User: The target is a DUF3553 domain-containing protein from a Chloroflexota bacterium.

Target sequence: MTKYIWRVKTRLPERYLTPCKVLARGKMNTCLVEFEDGYQVTTSRNYVMKWETMQRKLAKRSLKKSDISKNSNA

Starting nanobody, numbered sequentially: QVQLQESGGGLVQAGGSLRLSCAASGSISPLDLMGWYRQAPGKLRELVAAITSKGYLFYADSVKGRFTISRDNAKNTVYLQMNSLKAEDTAVYYCNALDATDYEEYVYWGQGTQVTVSS

Predicted structure:
Amino acid sequence: MTKYIWRVKTRLPERYLTPCKVLARGKMNTCLVEFEDGYQVTTSRNYVMKWETMQRKLAKRSLKKSDISKNSNA
Amino acid sequence: QVQLQESGGGLVQAGGSLRLSCAASGSISPLDLMGWYRQAPGKLRELVAAITSKGYLFYADSVKGRFTISRDNAKNTVYLQMNSLKAEDTAVYYCNALDATDYEEYVYWGQGTQVTVSS
């Protein structure tokens, strides 16, 4: 069962939304991350997110009034 | 502008099956994530299943083994095969998509389709 996903396109964009594990946490907001193919990277903890957190965030992000207004207004 | 259109909802007997479809229009490339959420009266909207453009799958525990999500990237369409339906599956089902650039995440929702499972 995958606990985390890679949540950014600005670093390793080919891995955006792919499952990964956090193997260790370091100082200065760093962590060691491993992807399903065995590739490992030391990176910011901000670049990964638990899948459950992501899905709850998406579930709460309904069509906001501001998002609709920007799309509707010239 | 991406628009999502659901189809396939309806009334079904417990133990039955339904297949939902959701077509995305207004995007040339595959959307990064497509999926289904559901909301029953008085409850929060919850994940049912999601699939990435690369084919990674996510399921809620309550539907594993009964529901199958799939997608056709060429048509930007996501499907939900729902088998062994139970009364607790009764809800409005919403198609959802996430598409991202380096700087922005865009979230889209369909209008929802009712699924009603009778005993």
């Amino acid at each position: 069962m995958t606990k985390y996903i890679w949540r950014v396109k600005t670093r390793l964009p080919e891995r955006y939304l792919t499952p990964c594990k956090v193997l260790a946490r370091g100082k200065m907001n760093t962590c060691l991350v491993e992807f399903e193919d065995g590739y490992q990277v030391t990176t910011s903890r901000n670049y990964v997110m638990k899948w459950e957190t992501m899905q709850r965030k998406l579930a709460k992000r309904s069509l906001k009034k501001s998002d609709i207004s920007k799309n509707s207004n010239a | 502008q991406v628009q999502l259109q659901e189809s396939g909802g309806g009334l079904v007997q417990a133990g039955g099956s339904l297949r939902l479809s959701c077509a995305a229009s207004g995007s040339i490339s595959p959307l990064d994530l497509m999926g289904w959420y559901r909301q029953a009266p008085g409850k929060l909207r919850e994940l049912v299943a999601a699939i990435t453009s690369k084919g990674y799958l996510f399921y809620a525990d309550s539907v594993k083994g009964r529901f199958t999500i799939s997608r056709d990237n060429a048509k930007n369409t996501v499907y939900l095969q729902m088998n062994s339906l139970k009364a607790e599956d009764t809800a409005v089902y919403y198609c959802n998509a996430l598409d991202a650039t380096d700087y922005e995440e865009y979230v889209y929702w369909g209008q929802g389709t009712q699924v009603t499972v009778s005993s």

Expert: All structures and binding outcomes here are computed, and none come from measurement.

User: Rate A100L with V107T as positive, negative, or null for affinity.

Expert: Negative, the predictions say. In CDR3, Leu100 keeps alanine's backbone hydrogen bond to target Lys9 but loses the packing against it. Thr107 hydrogen-bonds to target Arg61, where valine only packed. The binder shifts, and its Leu33 leaves target Trp51. Neither change can be blamed alone, and the starting design remains the current lead.

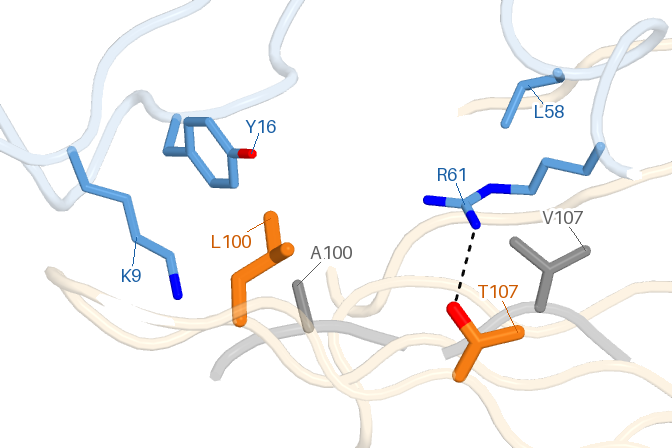
A100L and V107T near target Lys9, Tyr16 and Arg61, with old side chains gray, new ones orange and target residues blue. Each close-up shows one of several predicted models, with close polar atoms joined by dashes; some don't hold up in repeat predictions, and the text doesn't count them.

User: What's the likely effect of L33E with A100N?

Expert: A predicted gain in binding. In CDR1, Leu33 rested against target Trp51, whereas Glu33 lies against Met54 and forms a salt bridge with Arg61. Asn100 keeps the backbone bond to target Lys9 and adds a hydrogen bond to Tyr16. The binder resettles, bringing its framework Tyr37 and Arg45 against target Ser62. Both new side chains find polar partners, which plausibly explains the gain. This variant becomes the current lead.

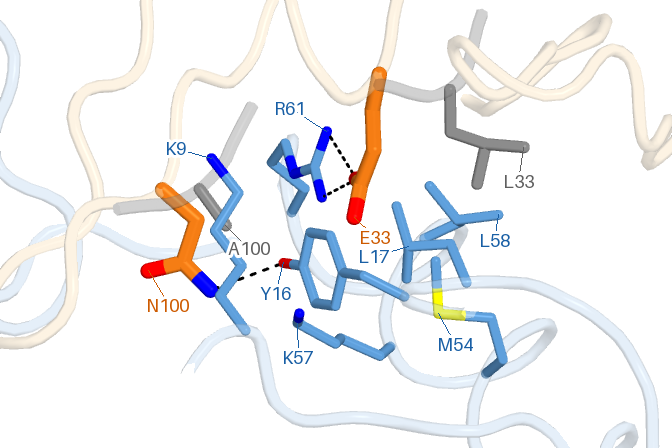
L33E and A100N with target Lys9, Tyr16, Met54 and Arg61.

User: Is the K54Y, V107L variant a stronger binder?

Expert: No, it is predicted to bind about as well. In CDR2, Lys54 hydrogen-bonds to the backbone of target Tyr16. Tyr54 bonds to the Glu14 backbone instead and still touches Thr18. Leu107 rests on target Arg61, which valine only grazes in the current lead. These look like even trades, and neither is kept.

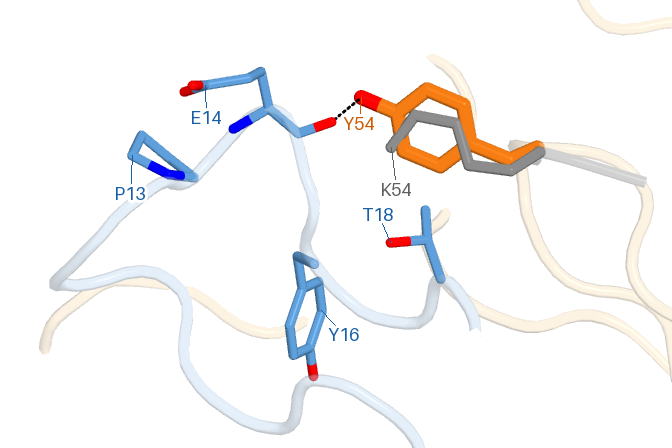
K54Y beside target Glu14, Tyr16 and Thr18.

User: How does F58V with Y106F rate for affinity?

Expert: Strongly negative, by prediction. In CDR2, Phe58 lies across target Trp51, Met54, Gln55 and Leu58, while the smaller valine reaches only Trp51 and Leu58. The binder moves, and its Tyr59 loses a backbone bond to target Gln55. In CDR3, Phe106 meets target Ile68, where tyrosine merely brushed Lys70. Reduced coverage of the helix is the likelier cause.

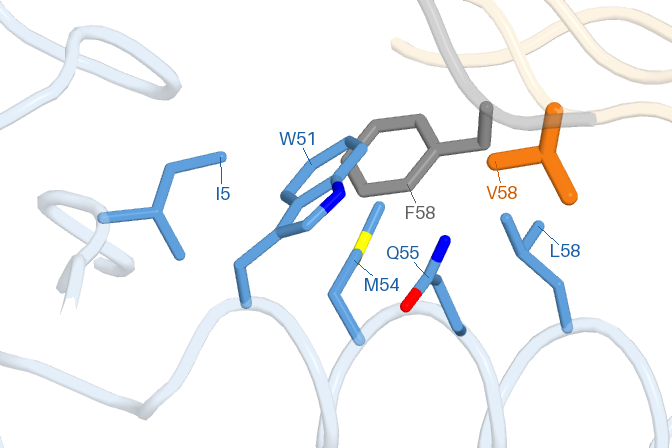
F58V against target Trp51, Met54, Gln55 and Leu58.

User: What should I expect from N100T with V107F?

Expert: A predicted loss in binding. Thr100 keeps the backbone bond to target Lys9 but gives up asparagine's hydrogen bond and packing with Tyr16. Phe107 gains contact with target Arg61, apparently too little to compensate.

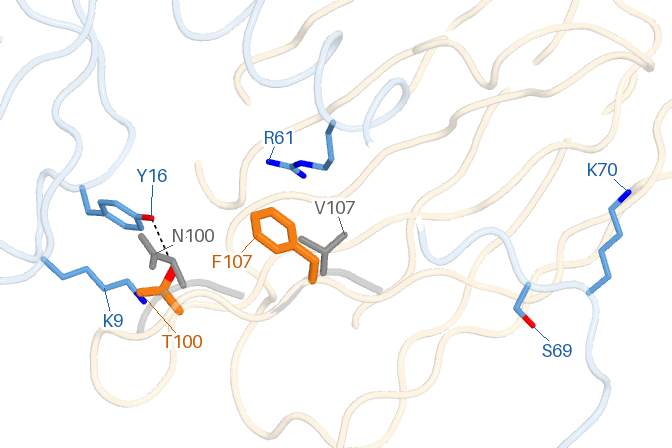
N100T and V107F near target Lys9, Tyr16 and Arg61.

User: Does K54I with Y106D make a stronger binder?

Expert: No, it is predicted to be much weaker, with no reliable placement on the target. Isoleucine lacks a side-chain donor to replace Lys54's bond to the target backbone, and aspartate adds charge at a position that had little contact. Without a trustworthy structure, either explanation is conjecture.

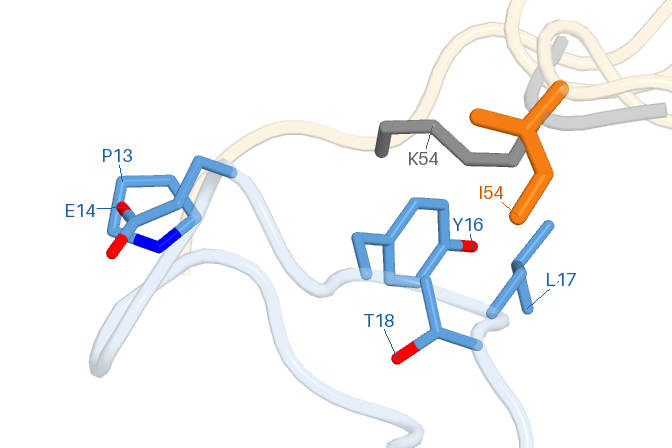
K54I near target Glu14, Tyr16 and Thr18.

User: Rate S29V with L57T for affinity.

Expert: Positive, according to the predictions. Position 29 in CDR1 has no lasting target contact with either side chain, and position 57 in CDR2 only skims target Trp51. Elsewhere, binder Glu33 gains a salt bridge with target Lys57. The effect may be indirect, since the changed residues' own contacts don't explain it. Both changes enter the current lead.

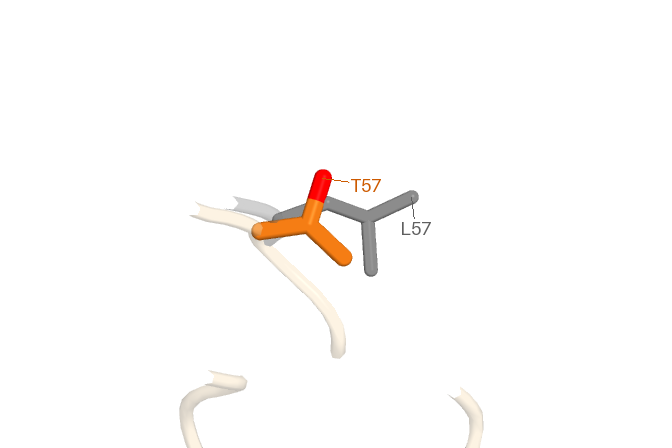
L57T, with no target residue close enough to be drawn.

User: What's the likely effect of K54R with Y106R?

Expert: No real change in predicted binding. Arg54 still touches target Thr18 and moves its hydrogen bond from the Tyr16 backbone to that of Glu14, as tyrosine did. Arg106 loses tyrosine's contact with target Ala74, and the binder shifts. Position 54 seems to accept different long hydrogen-bond donors. The current lead stays.

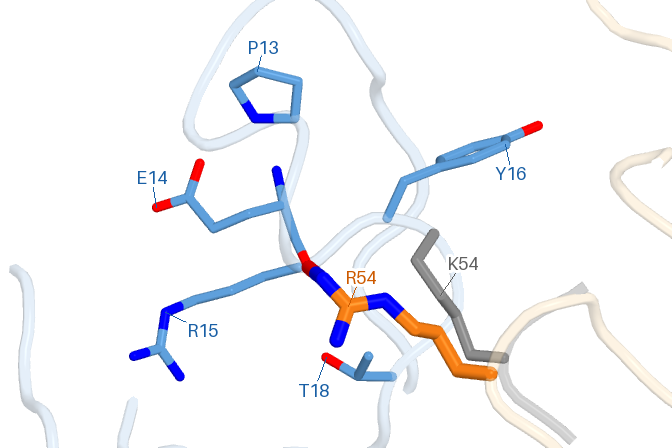
K54R beside target Glu14, Tyr16 and Thr18.

User: Is the N96R, V107I variant a stronger binder?

Expert: No, it is far weaker in the predictions. Asn96 in CDR3 hydrogen-bonds to target Arg61, while Arg96 finds no stable partner. Position 107 stays marginal as isoleucine. The binder repositions, and its Glu33 loses target Met54 and Lys57. A positive charge introduced near Arg61 may be repelled.

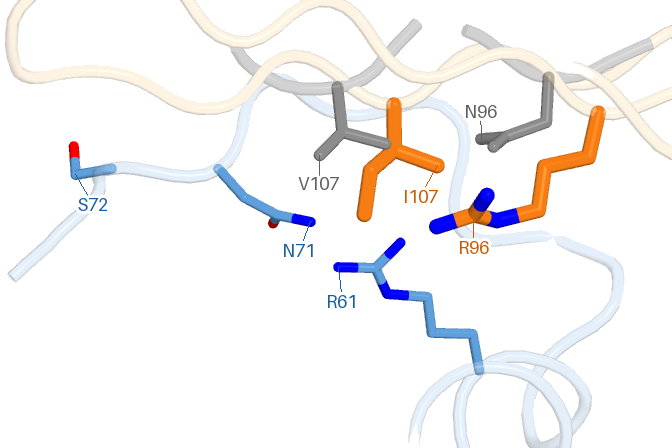
N96R and V107I with target Arg61, Asn71 and Ser72.

User: Is E33V with N96Y positive, negative, or null?

Expert: Negative, as modelled. Val33 forfeits glutamate's salt bridges with target Lys57 and Arg61 and its contact with Met54, only grazing Leu17. Tyr96 preserves the hydrogen bond to Arg61 and also leans against it, while binder Glu105 picks up a salt bridge there. Losing the acid at 33 probably outweighs those additions.

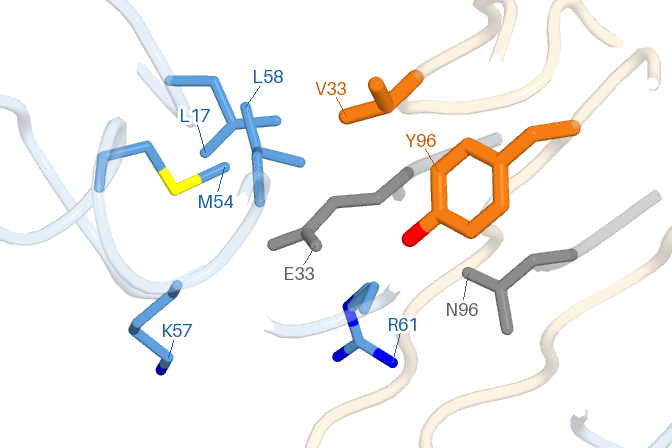
E33V and N96Y near target Leu17, Met54, Lys57 and Arg61.

User: What is S53A with Y106R likely to do?

Expert: Binding is predicted to improve. Neither serine nor alanine at 53, in CDR2, holds a contact with the target, and Arg106 gives up target Ala74. Binder Lys54 switches its hydrogen bond from the target's Tyr16 backbone to Glu14. That switch also appeared in variants that gained nothing, so the contacts leave this result unexplained. Both changes join the current lead.

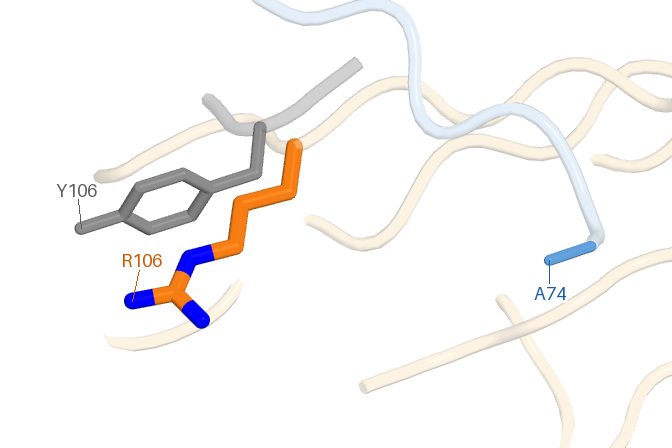
Y106R near target Ala74.

User: Does the F58W, N100V variant bind more strongly?

Expert: No, it is expected to bind more weakly. Trp58 keeps phenylalanine's contacts and also reaches target Ile5, but binder Tyr56 loses target Glu36. Val100 still touches target Lys9 and Tyr16, yet its side chain cannot hydrogen-bond to Tyr16. Either the extra bulk or the missing bond could be responsible.

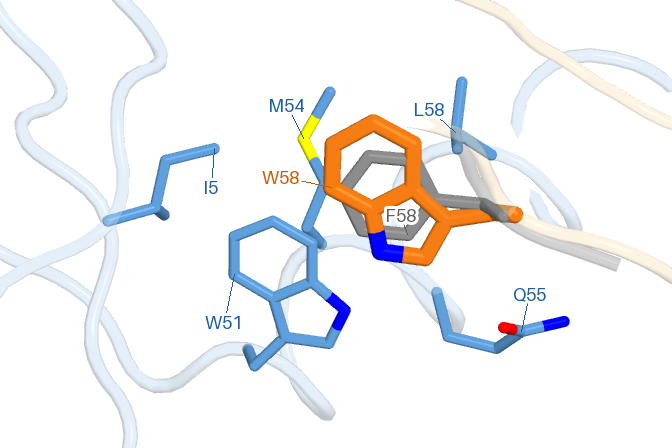
F58W against target Ile5, Trp51, Met54, Gln55 and Leu58.

User: Rate F58I with Y108I.

Expert: Strongly negative for predicted affinity. Ile58 retains target Trp51 and Gln55 but misses Met54 and Leu58, and binder Ala50 also loses Leu58. Tyr108 in CDR3 hardly met the target, and isoleucine there has no lasting contact. As with valine, a branched side chain at 58 seems a poor substitute for a flat ring.

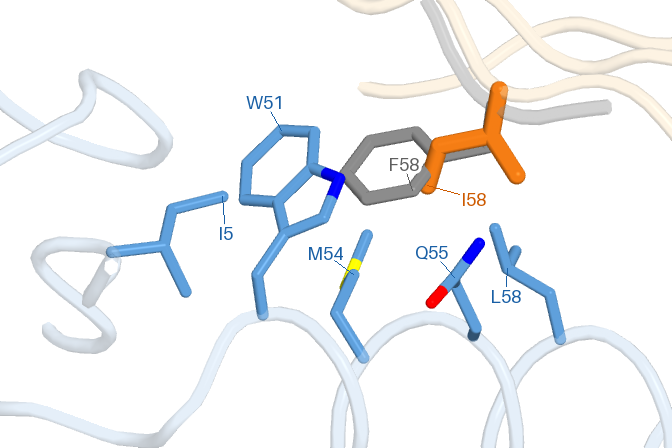
F58I facing target Trp51, Met54, Gln55 and Leu58.

User: What's the likely effect of E33L with N100A?

Expert: A large predicted loss. Both positions return to their starting residues. Leu33 goes back to target Trp51, abandoning the salt bridges with Lys57 and Arg61, and Ala100 loses the hydrogen bond to Tyr16. Binder Tyr37 and Arg45 leave target Ser62 as the framework slips toward its original arrangement. The polar pair appears to hold the newer placement.

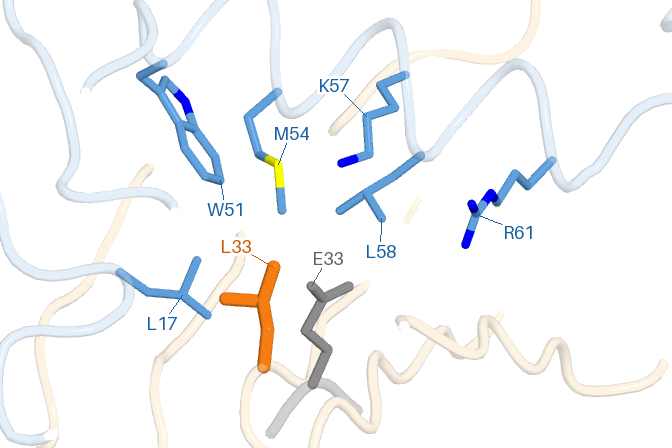
E33L near target Trp51, Met54, Lys57 and Arg61.

User: Is the F58P, Y59T variant a stronger binder?

Expert: No, it is predicted to be far weaker, and its placement is uncertain. Proline removes the aromatic ring that covers the target helix and may distort the binder strand. That could also disturb the backbone bond from position 59 to target Gln55, though the modelling cannot confirm it.

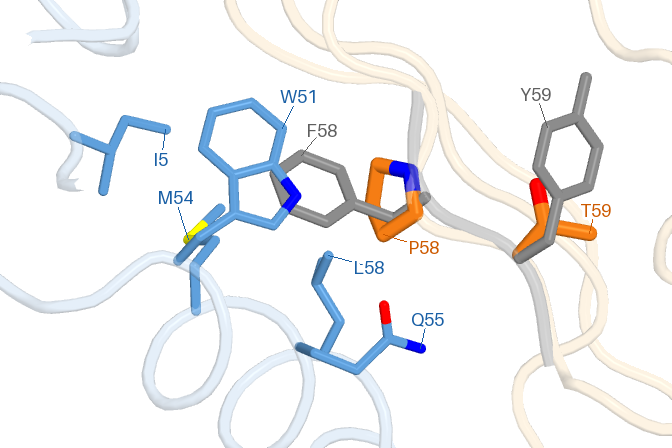
F58P and Y59T laid onto the earlier design's pose, near target Trp51, Met54, Gln55 and Leu58.

User: How would you rate D32R with K54E?

Expert: Strongly negative in the predictions, which yield no dependable complex. Asp32 in CDR1 forms a salt bridge with target Lys9, so arginine would bring like charges together. Glu54 could not donate lysine's hydrogen bond and would sit near the acidic target Glu14. Either charge reversal could plausibly do the damage.

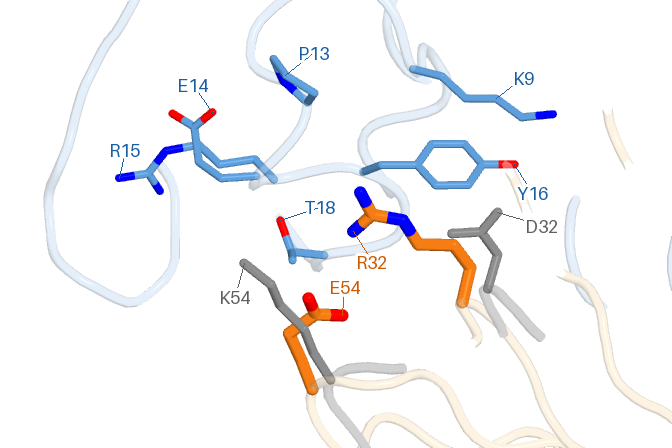
D32R and K54E near target Lys9, Glu14, Tyr16 and Thr18.

User: What's the likely result of F58W with L98Y?

Expert: Lower predicted binding. Trp58 again adds target Ile5, and Tyr98 in CDR3 lies against target Arg61, as leucine did. However, binder Asn100 loses target Tyr16, and binder Glu105 loses its salt bridge with target Lys57. The larger side chains may push CDR3 out of position.

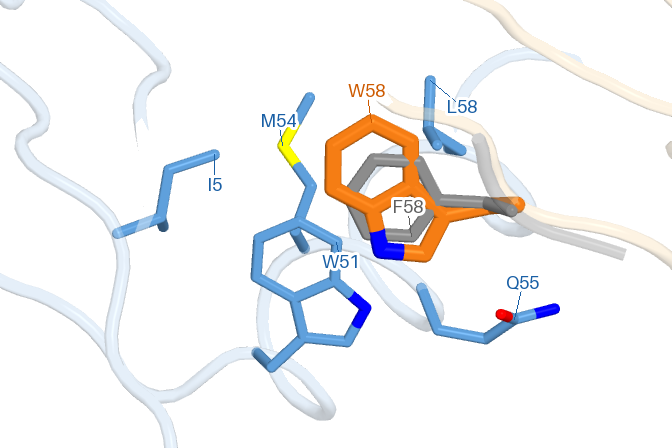
F58W beside target Ile5, Trp51, Met54, Gln55 and Leu58.

User: Does I28D with E33L give a stronger binder?

Expert: No, a much weaker one is predicted. Position 28 in CDR1 stays off the target with either residue. Leu33 loses the salt bridges with target Lys57 and Arg61, and the framework again slides away from target Ser62, even with Asn100 present. That points to the missing glutamate, although Asp28 could also affect the loop.

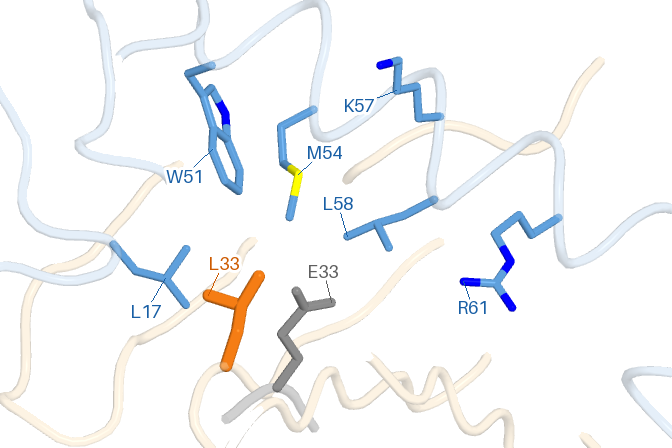
E33L with target Leu17, Trp51, Lys57 and Arg61.

User: Which design comes out best, and what does this target want from a binder?

Expert: The best carries S29V, L33E, S53A, L57T, A100N and Y106R. It is predicted to bind far better than the starting design, with a confidently modelled interface.

Final sequence: QVQLQESGGGLVQAGGSLRLSCAASGSIVPLDEMGWYRQAPGKLRELVAAITAKGYTFYADSVKGRFTISRDNAKNTVYLQMNSLKAEDTAVYYCNALDNTDYEERVYWGQGTQVTVSS

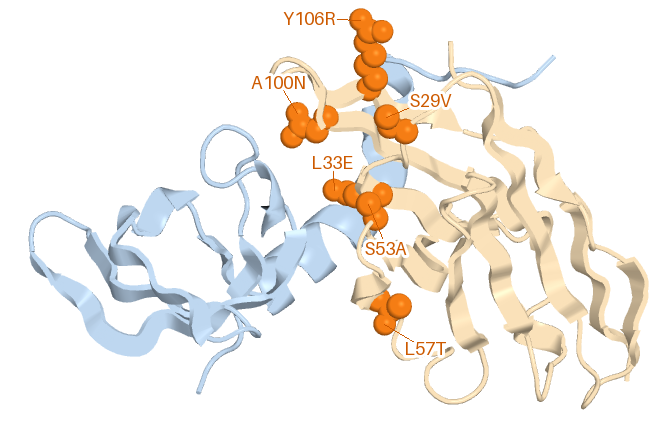
The whole final complex, with the target pale blue, the binder pale orange and side chains that differ from the start as orange spheres.

The predictions favor acidic binder residues facing the target's positive charges: Asp32 at Lys9, Glu33 at Lys57 and Arg61, and Glu105 at Lys57. They favor asparagine at binder position 100, bonding to target Tyr16, and a neutral hydrogen-bonding residue at 96, facing target Arg61.

Phenylalanine at binder position 58 suits the target helix around Trp51, Met54 and Leu58, while framework Tyr37 and Arg45 hold the region around target Ser62. Position 54 appears to need a long donor, such as lysine, arginine or tyrosine, to reach the target backbone. The retained changes at 29, 53, 57 and 106 make little direct contact, so their roles are unclear.

The predictions argue against hydrophobic residues at 33, arginine at 32 or 96, isoleucine or glutamate at 54, and replacing Phe58 or Asn100. Because every variant pairs two changes, these preferences are inferences, best supported where they recur, at positions 33, 58 and 100.